# Side-chain changes in a minibinder against a Caulobacter polyketide cyclase

A tryptophan set between an arginine and a leucine marks the binding site on this polyketide cyclase from an unclassified Caulobacter. A second tryptophan, a proline and another leucine extend the hydrophobic surface nearby.

Target sequence: MTIIVSVETDIRAPVARVWASLVDFDHWSDWHPHRRVLGKAEPGARVQHLVASAHPLRRKTPALIDILEPEVCLSFRFGRWLTGYSHERLRLEPTAKGARLIQVAEVADWTAPLNGGRARYEASVRQAYSEVATALERHLGVARAPKPRGGARLRSRL

Starting binder, 65 residues: MNIFDKLYNAVKGVPKGDEVKDAMKDYPNDPDGLFDLLDYLSDILDEEDDDEAKEAALKVPKENL

Co-folded model of the target and the binder:
């Protein structure tokens, strides 16, 4: 049995622009709130995730790129057969106004105690993926701007 | 028997069994220590072509976590 956590975000940018940002590992540190990735964006490549909030023994975490389908899916497999495999996948679907980003985390449920329990794991992933989506929108210049303080008339010289 | 003892019993027959026994003393009996032990045993067992030991080792966390 598997724990799956999925977060969907509609981004007002074309799939090609979103994809270009996702596979540009050299610049993940410019926008990604939690990760840097060292390595090449190629199918079957072994890369290193740098995870600032991780336990020291897991801060530099090896991953396999088990899926890289241009403009469709980038998937990282973490772990070993005895620790359990986990997957973090970034899928894209075209929409009328741009792209849908689908972020998926998948782990075997027997690993839940190693992750602090099922509920904590699911909540942490949803929060992290929401932060990633917001950061990516900001990086692409499509983030919704908050309403200016003082209302919409600020430029009318009230 | 705790999960560390069960893991050792699953792998003690491999060529590095005595090395594993000594190394296991260095892992704390908590979730982080268990993860690190399982990762270490993955390395040890990957060097072996002993499918029976691998299957027995995997069964331990699946049944006890």
């Amino acid at each position: 049995m598997t724990i799956i956590v999925s977060v969907e975000t509609d981004i007002r940018a074309p799939v090609a622009r979103v994809w270009a940002s996702l596979v540009d590992f050299d610049h993940w540190s410019d926008w990604h709130p939690h990760r840097r990735v060292l390595g090449k964006a190629e199918p079957g490549a072994r890369v290193q995730h740098l995870v600032a909030s991780a336990h020291p023994l897991r801060r530099k975490t090896p991953a396999l790129i088990d899926i890289l389908e241009p403009e469709v899916c980038l998937s990282f497999r973490f772990g070993r057969w005895l620790t359990g495999y986990s997957h973090e996948r970034l899928r894209l679907e075209p929409t009328a106004k741009g792209a849908r980003l689908i972020q998926v985390a998948e782990v075997a449920d027997w690993t839940a105690p190693l992750n602090g329990g099922r509920a904590r794991y699911e909540a942490s992933v949803r929060q992290a993926y929401s932060e990633v989506a917001t950061a990516l929108e900001r990086h692409l210049g499509v983030a919704r701007a908050p309403k200016p303080r003082g209302g919409a008339r600020l430029r009318s010289r009230l | 028997m705790n999960i560390f003892d069960k893991l050792y019993n699953a792998v003690k027959g491999v060529p590095k069994g005595d090395e594993v026994k000594d190394a296991m003393k260095d892992y704390p009996n908590d979730p982080d220590g268990l993860f690190d032990l399982l990762d270490y045993l993955s390395d040890i067992l990957d060097e072996e072509d002993d499918d029976e030991a691998k299957e027995a080792a995997l069964k331990v966390p699946k049944e006890n976590l």

All structures and shifts in binding described here come from computation, not from experiment.

At the start, binder helix 3 lies along target R80, W81, L82 and T83, reaching R58 and L114 at one end. Helix 4 and the binder's tail cover target W81, L82, W110, P113 and L114. Each mutant is made from, and compared with, the working design, meaning the best design so far.

## 1. F4Y

F4Y, in binder helix 1, comes out far behind in the prediction. The phenylalanine has no lasting contact with the target, yet adding a hydroxyl leaves the binder without a reliable placement. Contacts do not explain this; the polar group may disturb the binder's own packing.

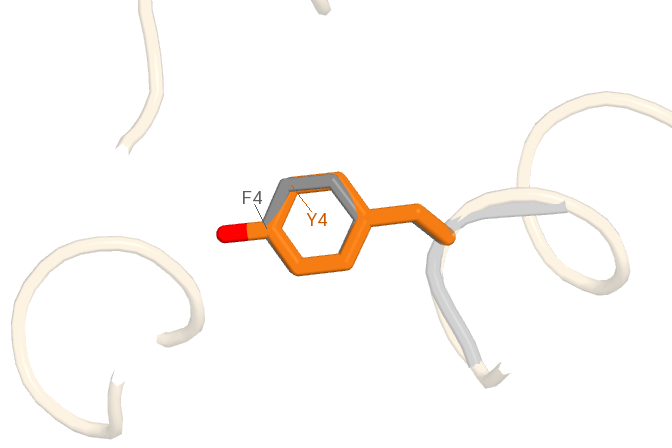
F4Y overlaid on the working design's pose, with the old side chain gray and the new one orange; target residues, blue in close-ups, are too distant to appear. These views use one predicted model apiece and draw its polar contacts as dashes; the text follows the consensus of the predictions, so the two can differ.

## 2. L58M

L58M, in helix 4, is predicted to bind worse. The leucine rests against target L82, whereas methionine meets target W81 instead, and binder P31 picks up target L114. The new contacts apparently do not make up for the fit between the two leucines.

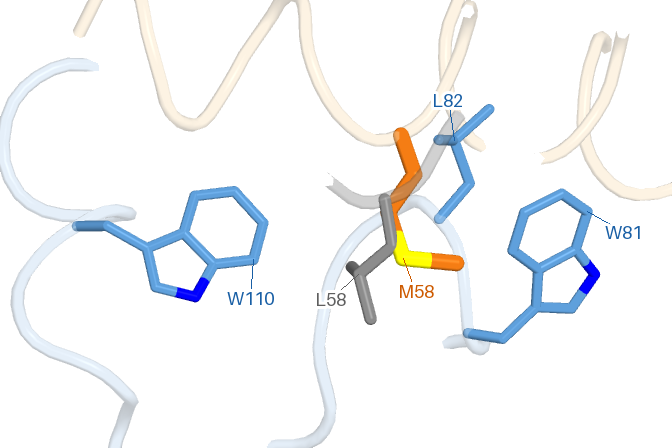
L58M with target W81, L82 and W110.

## 3. Y8K

Y8K, in helix 1, brings a large predicted loss. The tyrosine does not consistently touch the target, and the lysine mutant has no dependable bound arrangement. Trading an aromatic ring for a charge may weaken the fold that supports the binding helices.

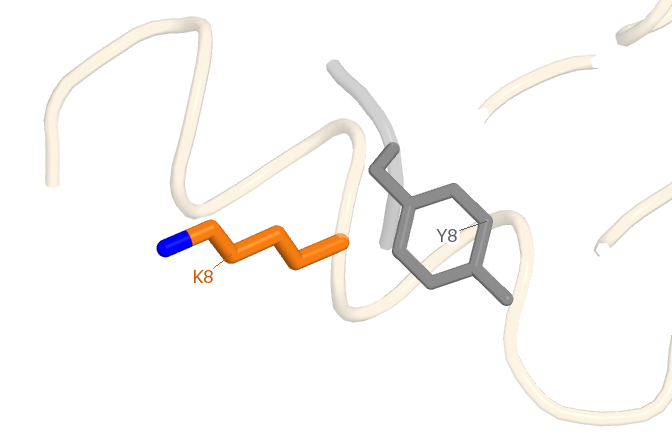
Y8K overlaid on the working design's pose, with no target residue near enough to draw.

## 4. P61V

P61V, in helix 4, is computed to be unfavorable. Proline lies against target W110, and valine keeps that contact while also reaching target L82. The wider contact does not account for the loss, but proline may shape the end of the helix in a way valine cannot.

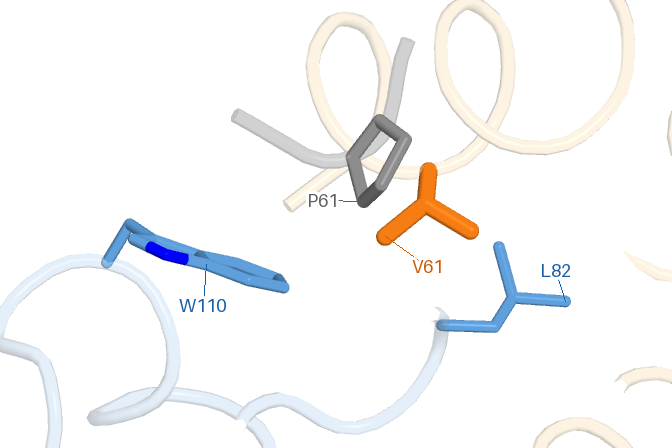
P61V with target L82 and W110.

## 5. K16S

The loop change K16S is predicted to bind much worse. The lysine has no regular partner on the target, and with serine the modelled complex becomes uncertain. The interface offers no explanation.

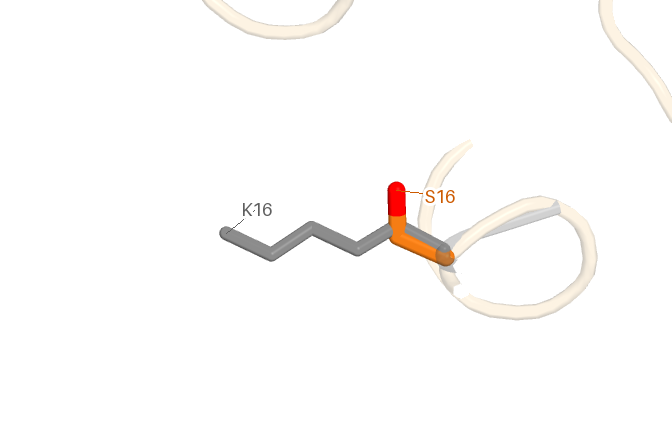
K16S superimposed on the working design's pose, with no target residue in range.

## 6. L58A

With L58A, in helix 4, the design falls far behind in the prediction. Leucine touches target L82, while the alanine mutant cannot be placed with confidence. A methyl group is probably too short to fill the space, and since methionine also loses ground, the position seems to need leucine's shape as well as its bulk.

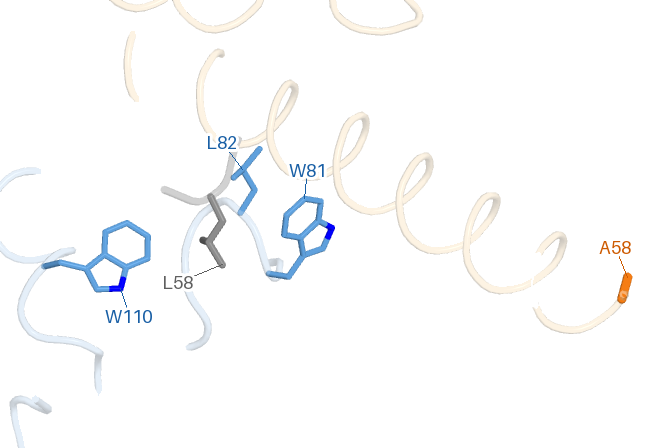
L58A overlaid on the working design's pose, with target W81, L82 and W110.

## 7. K62W

K62W, in helix 4, is computed to be strongly unfavorable. The lysine lies along target W110, and no convincing complex emerges with tryptophan in its place. A flexible, positively charged chain suits an aromatic face, where a rigid double ring may not fit.

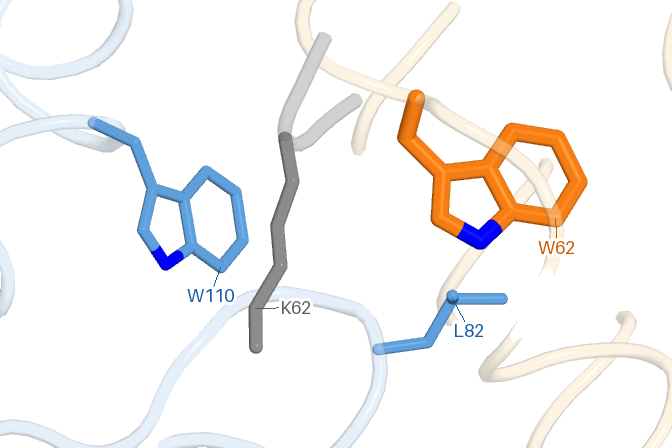
K62W superimposed on the working design's pose, with target L82 and W110.

## 8. D39W

D39W, in helix 3, comes out ahead in the prediction. Aspartate forms a salt bridge with target R80; tryptophan gives that up and settles against target P62, G79, R80 and T83. Binder S42 also gains a hydrogen bond to the backbone of target L82.

The broad indole ring can cover proline, glycine and the flank of an arginine, which plausibly outweighs the lost ion pair, especially as binder D43 still pairs with target R80. D39W is carried into the working design.

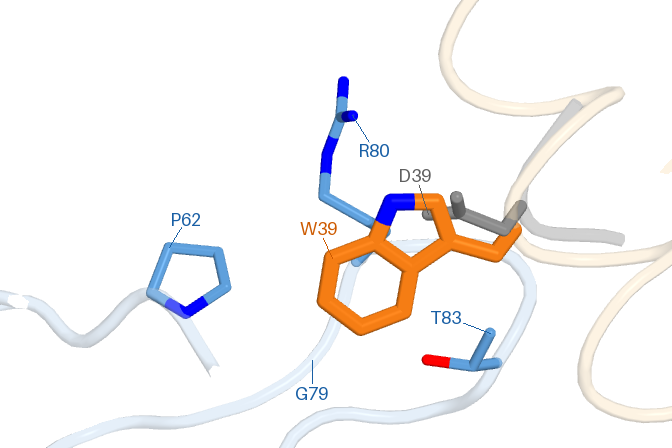
D39W with target P62, G79, R80 and T83.

## 9. P61V

Made again with W39 present, P61V gives a predicted loss. As before, valine adds target L82 to proline's contact with target W110, and this time binder L38 also reaches target L114. Losing on both backgrounds suggests that proline's geometry matters more here than extra hydrophobic contact.

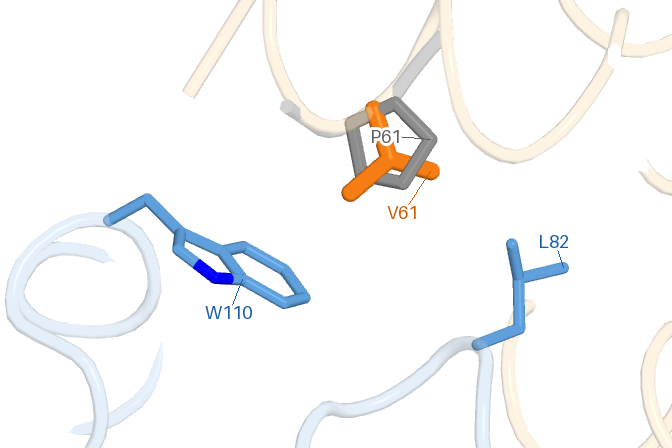
P61V beside target L82 and W110.

## 10. L41M

A large predicted loss follows from L41M, in helix 3. The leucine sits against target L82, and with methionine the binder's position is unresolved. As at binder position 58, a branched side chain may fit this target leucine better than a longer, more flexible one.

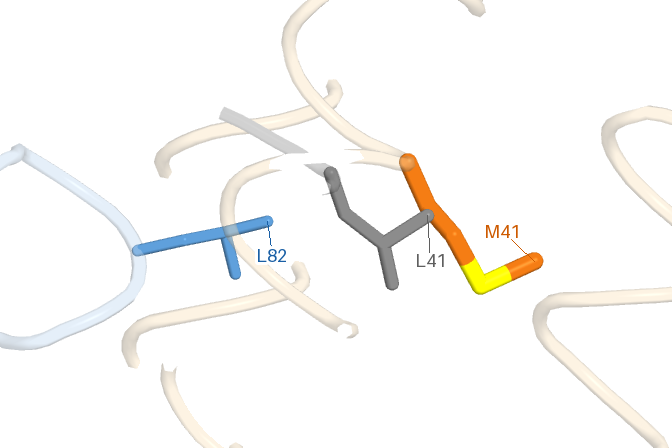
L41M overlaid on the working design's pose, with target L82.

## 11. K62L

K62L, in helix 4, is predicted to bind far worse. Lysine's contact with target W110 gives way to a complex too uncertain to interpret. Both leucine and tryptophan fare badly here, which points to a role for lysine's charge or flexible reach.

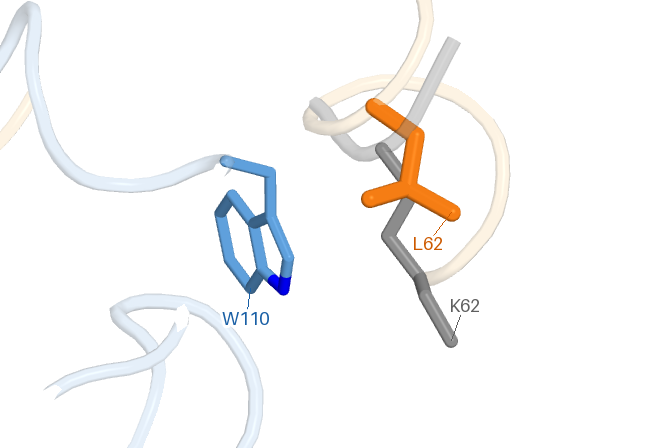
K62L superimposed on the working design's pose, with target W110.

## 12. S42D

S42D, in helix 3, is computed to be highly unfavorable. Serine tucks against target R80 and W81 and hydrogen-bonds to the backbone of target L82, whereas the aspartate mutant finds no reliable placement. A larger, charged group is probably hard to bury so close to the target's main chain.

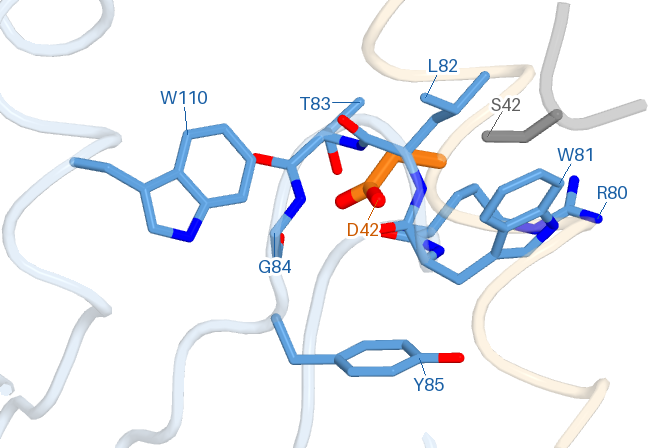
S42D overlaid on the working design's pose, with target R80 through Y85 and W110.

## 13. F35Y

F35Y, in helix 3, gives a predicted gain. Phenylalanine touches target R58 and T83; tyrosine keeps T83 but exchanges R58 for R157 and L158 at the target's C-terminus. Binder P31 also comes against target L114.

Tyrosine preserves the aromatic ring, and its polar tip may suit this arginine-rich edge, although no hydrogen bond from it is seen. F35Y joins D39W in the working design.

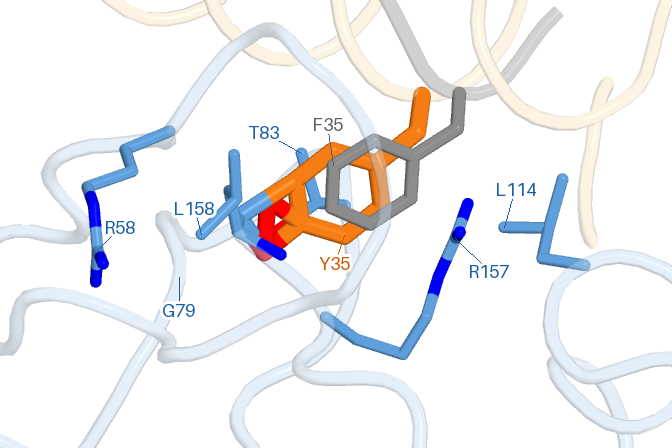
F35Y with target R58, G79, T83, L114, R157 and L158.

## 14. I44K

I44K, in helix 3, lands far behind in the prediction. Although it lies on a binding helix, the isoleucine makes no persistent target contact, and the lysine mutant has no well-defined bound position. The cause may be internal, with a charge disrupting hydrophobic packing between the binder's helices.

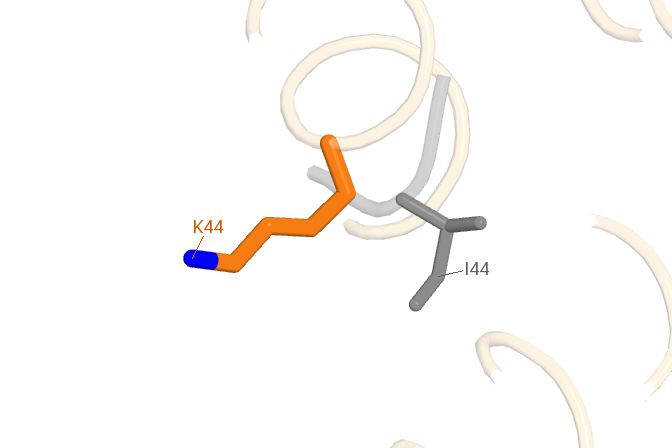
I44K overlaid on the working design's pose, with no target residue close enough to show.

## 15. K54I

The helix 4 change K54I produces a large predicted loss. Lysine leans on target W81, but with isoleucine the binder cannot be located reliably on the target. This echoes binder position 62: a shorter, branched hydrophobic group seems a poor substitute for lysine beside a tryptophan.

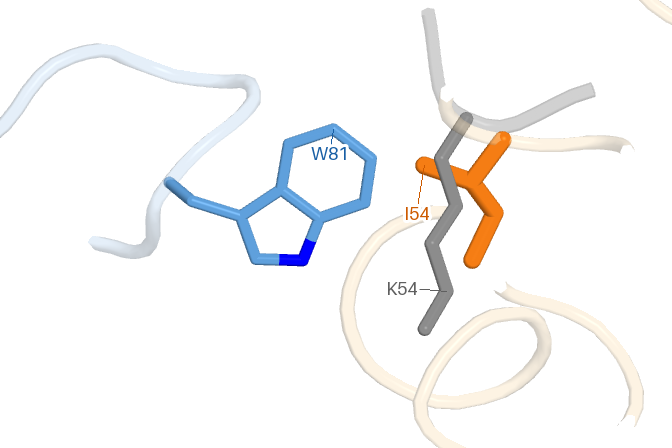
K54I superimposed on the working design's pose, with target W81.

## 16. P28K

P28K, in the loop before helix 3, is predicted to bind worse. Neither side chain holds a contact with the target, but nearby binder P31 loses touch with target L114. Proline may stiffen the loop and so position the start of the helix.

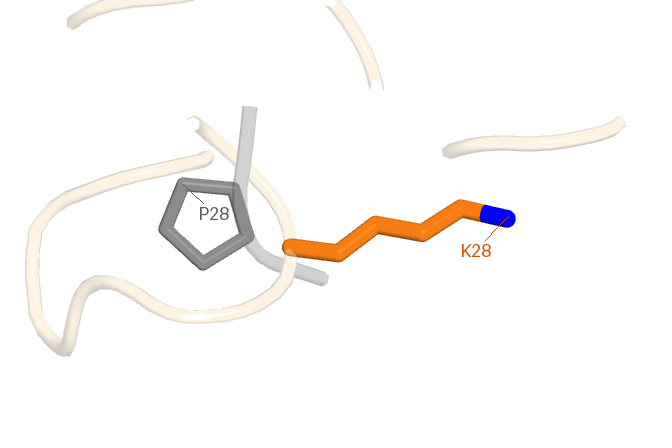
P28K, with no target residue near enough to appear.

## The final design and what the target favors

The best design overall carries D39W and F35Y and is predicted to bind far better than the start, with a confidently modelled interface.

Final sequence: MNIFDKLYNAVKGVPKGDEVKDAMKDYPNDPDGLYDLLWYLSDILDEEDDDEAKEAALKVPKENL

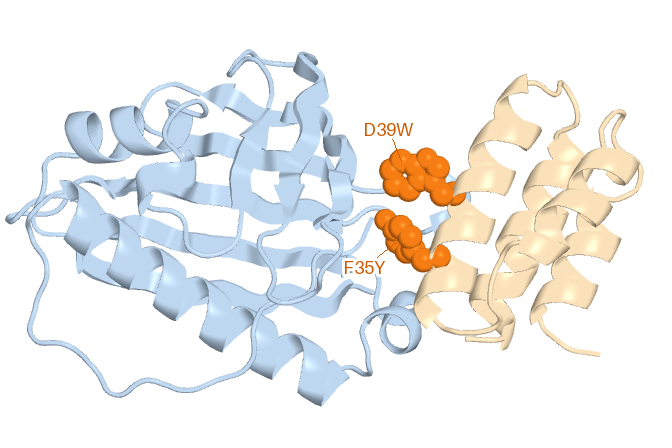
The whole final complex, with the target pale blue, the binder pale orange and the side chains changed by F35Y and D39W as orange spheres.

The predictions favor aromatic side chains at two positions on binder helix 3: tryptophan at 39, over target P62, G79, R80 and T83, and tyrosine at 35, toward target T83, R157 and L158. Around target L82, they favor leucines at binder positions 41 and 58 and a small serine at 42 that can bond to the backbone. Beside the target's tryptophans, they favor keeping binder K54 against W81, and binder P61 and K62 against W110.

Other positions contribute to the final model but are untested. Binder P31, L34, L38, L45, A57 and L65 complete the hydrophobic face. Binder D32, D36 and D43 form salt bridges with target R155, R59 and R80, respectively, and binder D46 hydrogen-bonds to target W81.

On the binder, the predictions argue against methionine at 41 or 58, alanine at 58, aspartate at 42, valine at 61 and hydrophobic replacements for K54 or K62. They also favor retaining F4, Y8, K16, P28 and I44, where each change tried brings a computed loss even though the original residue has no lasting contact with the target.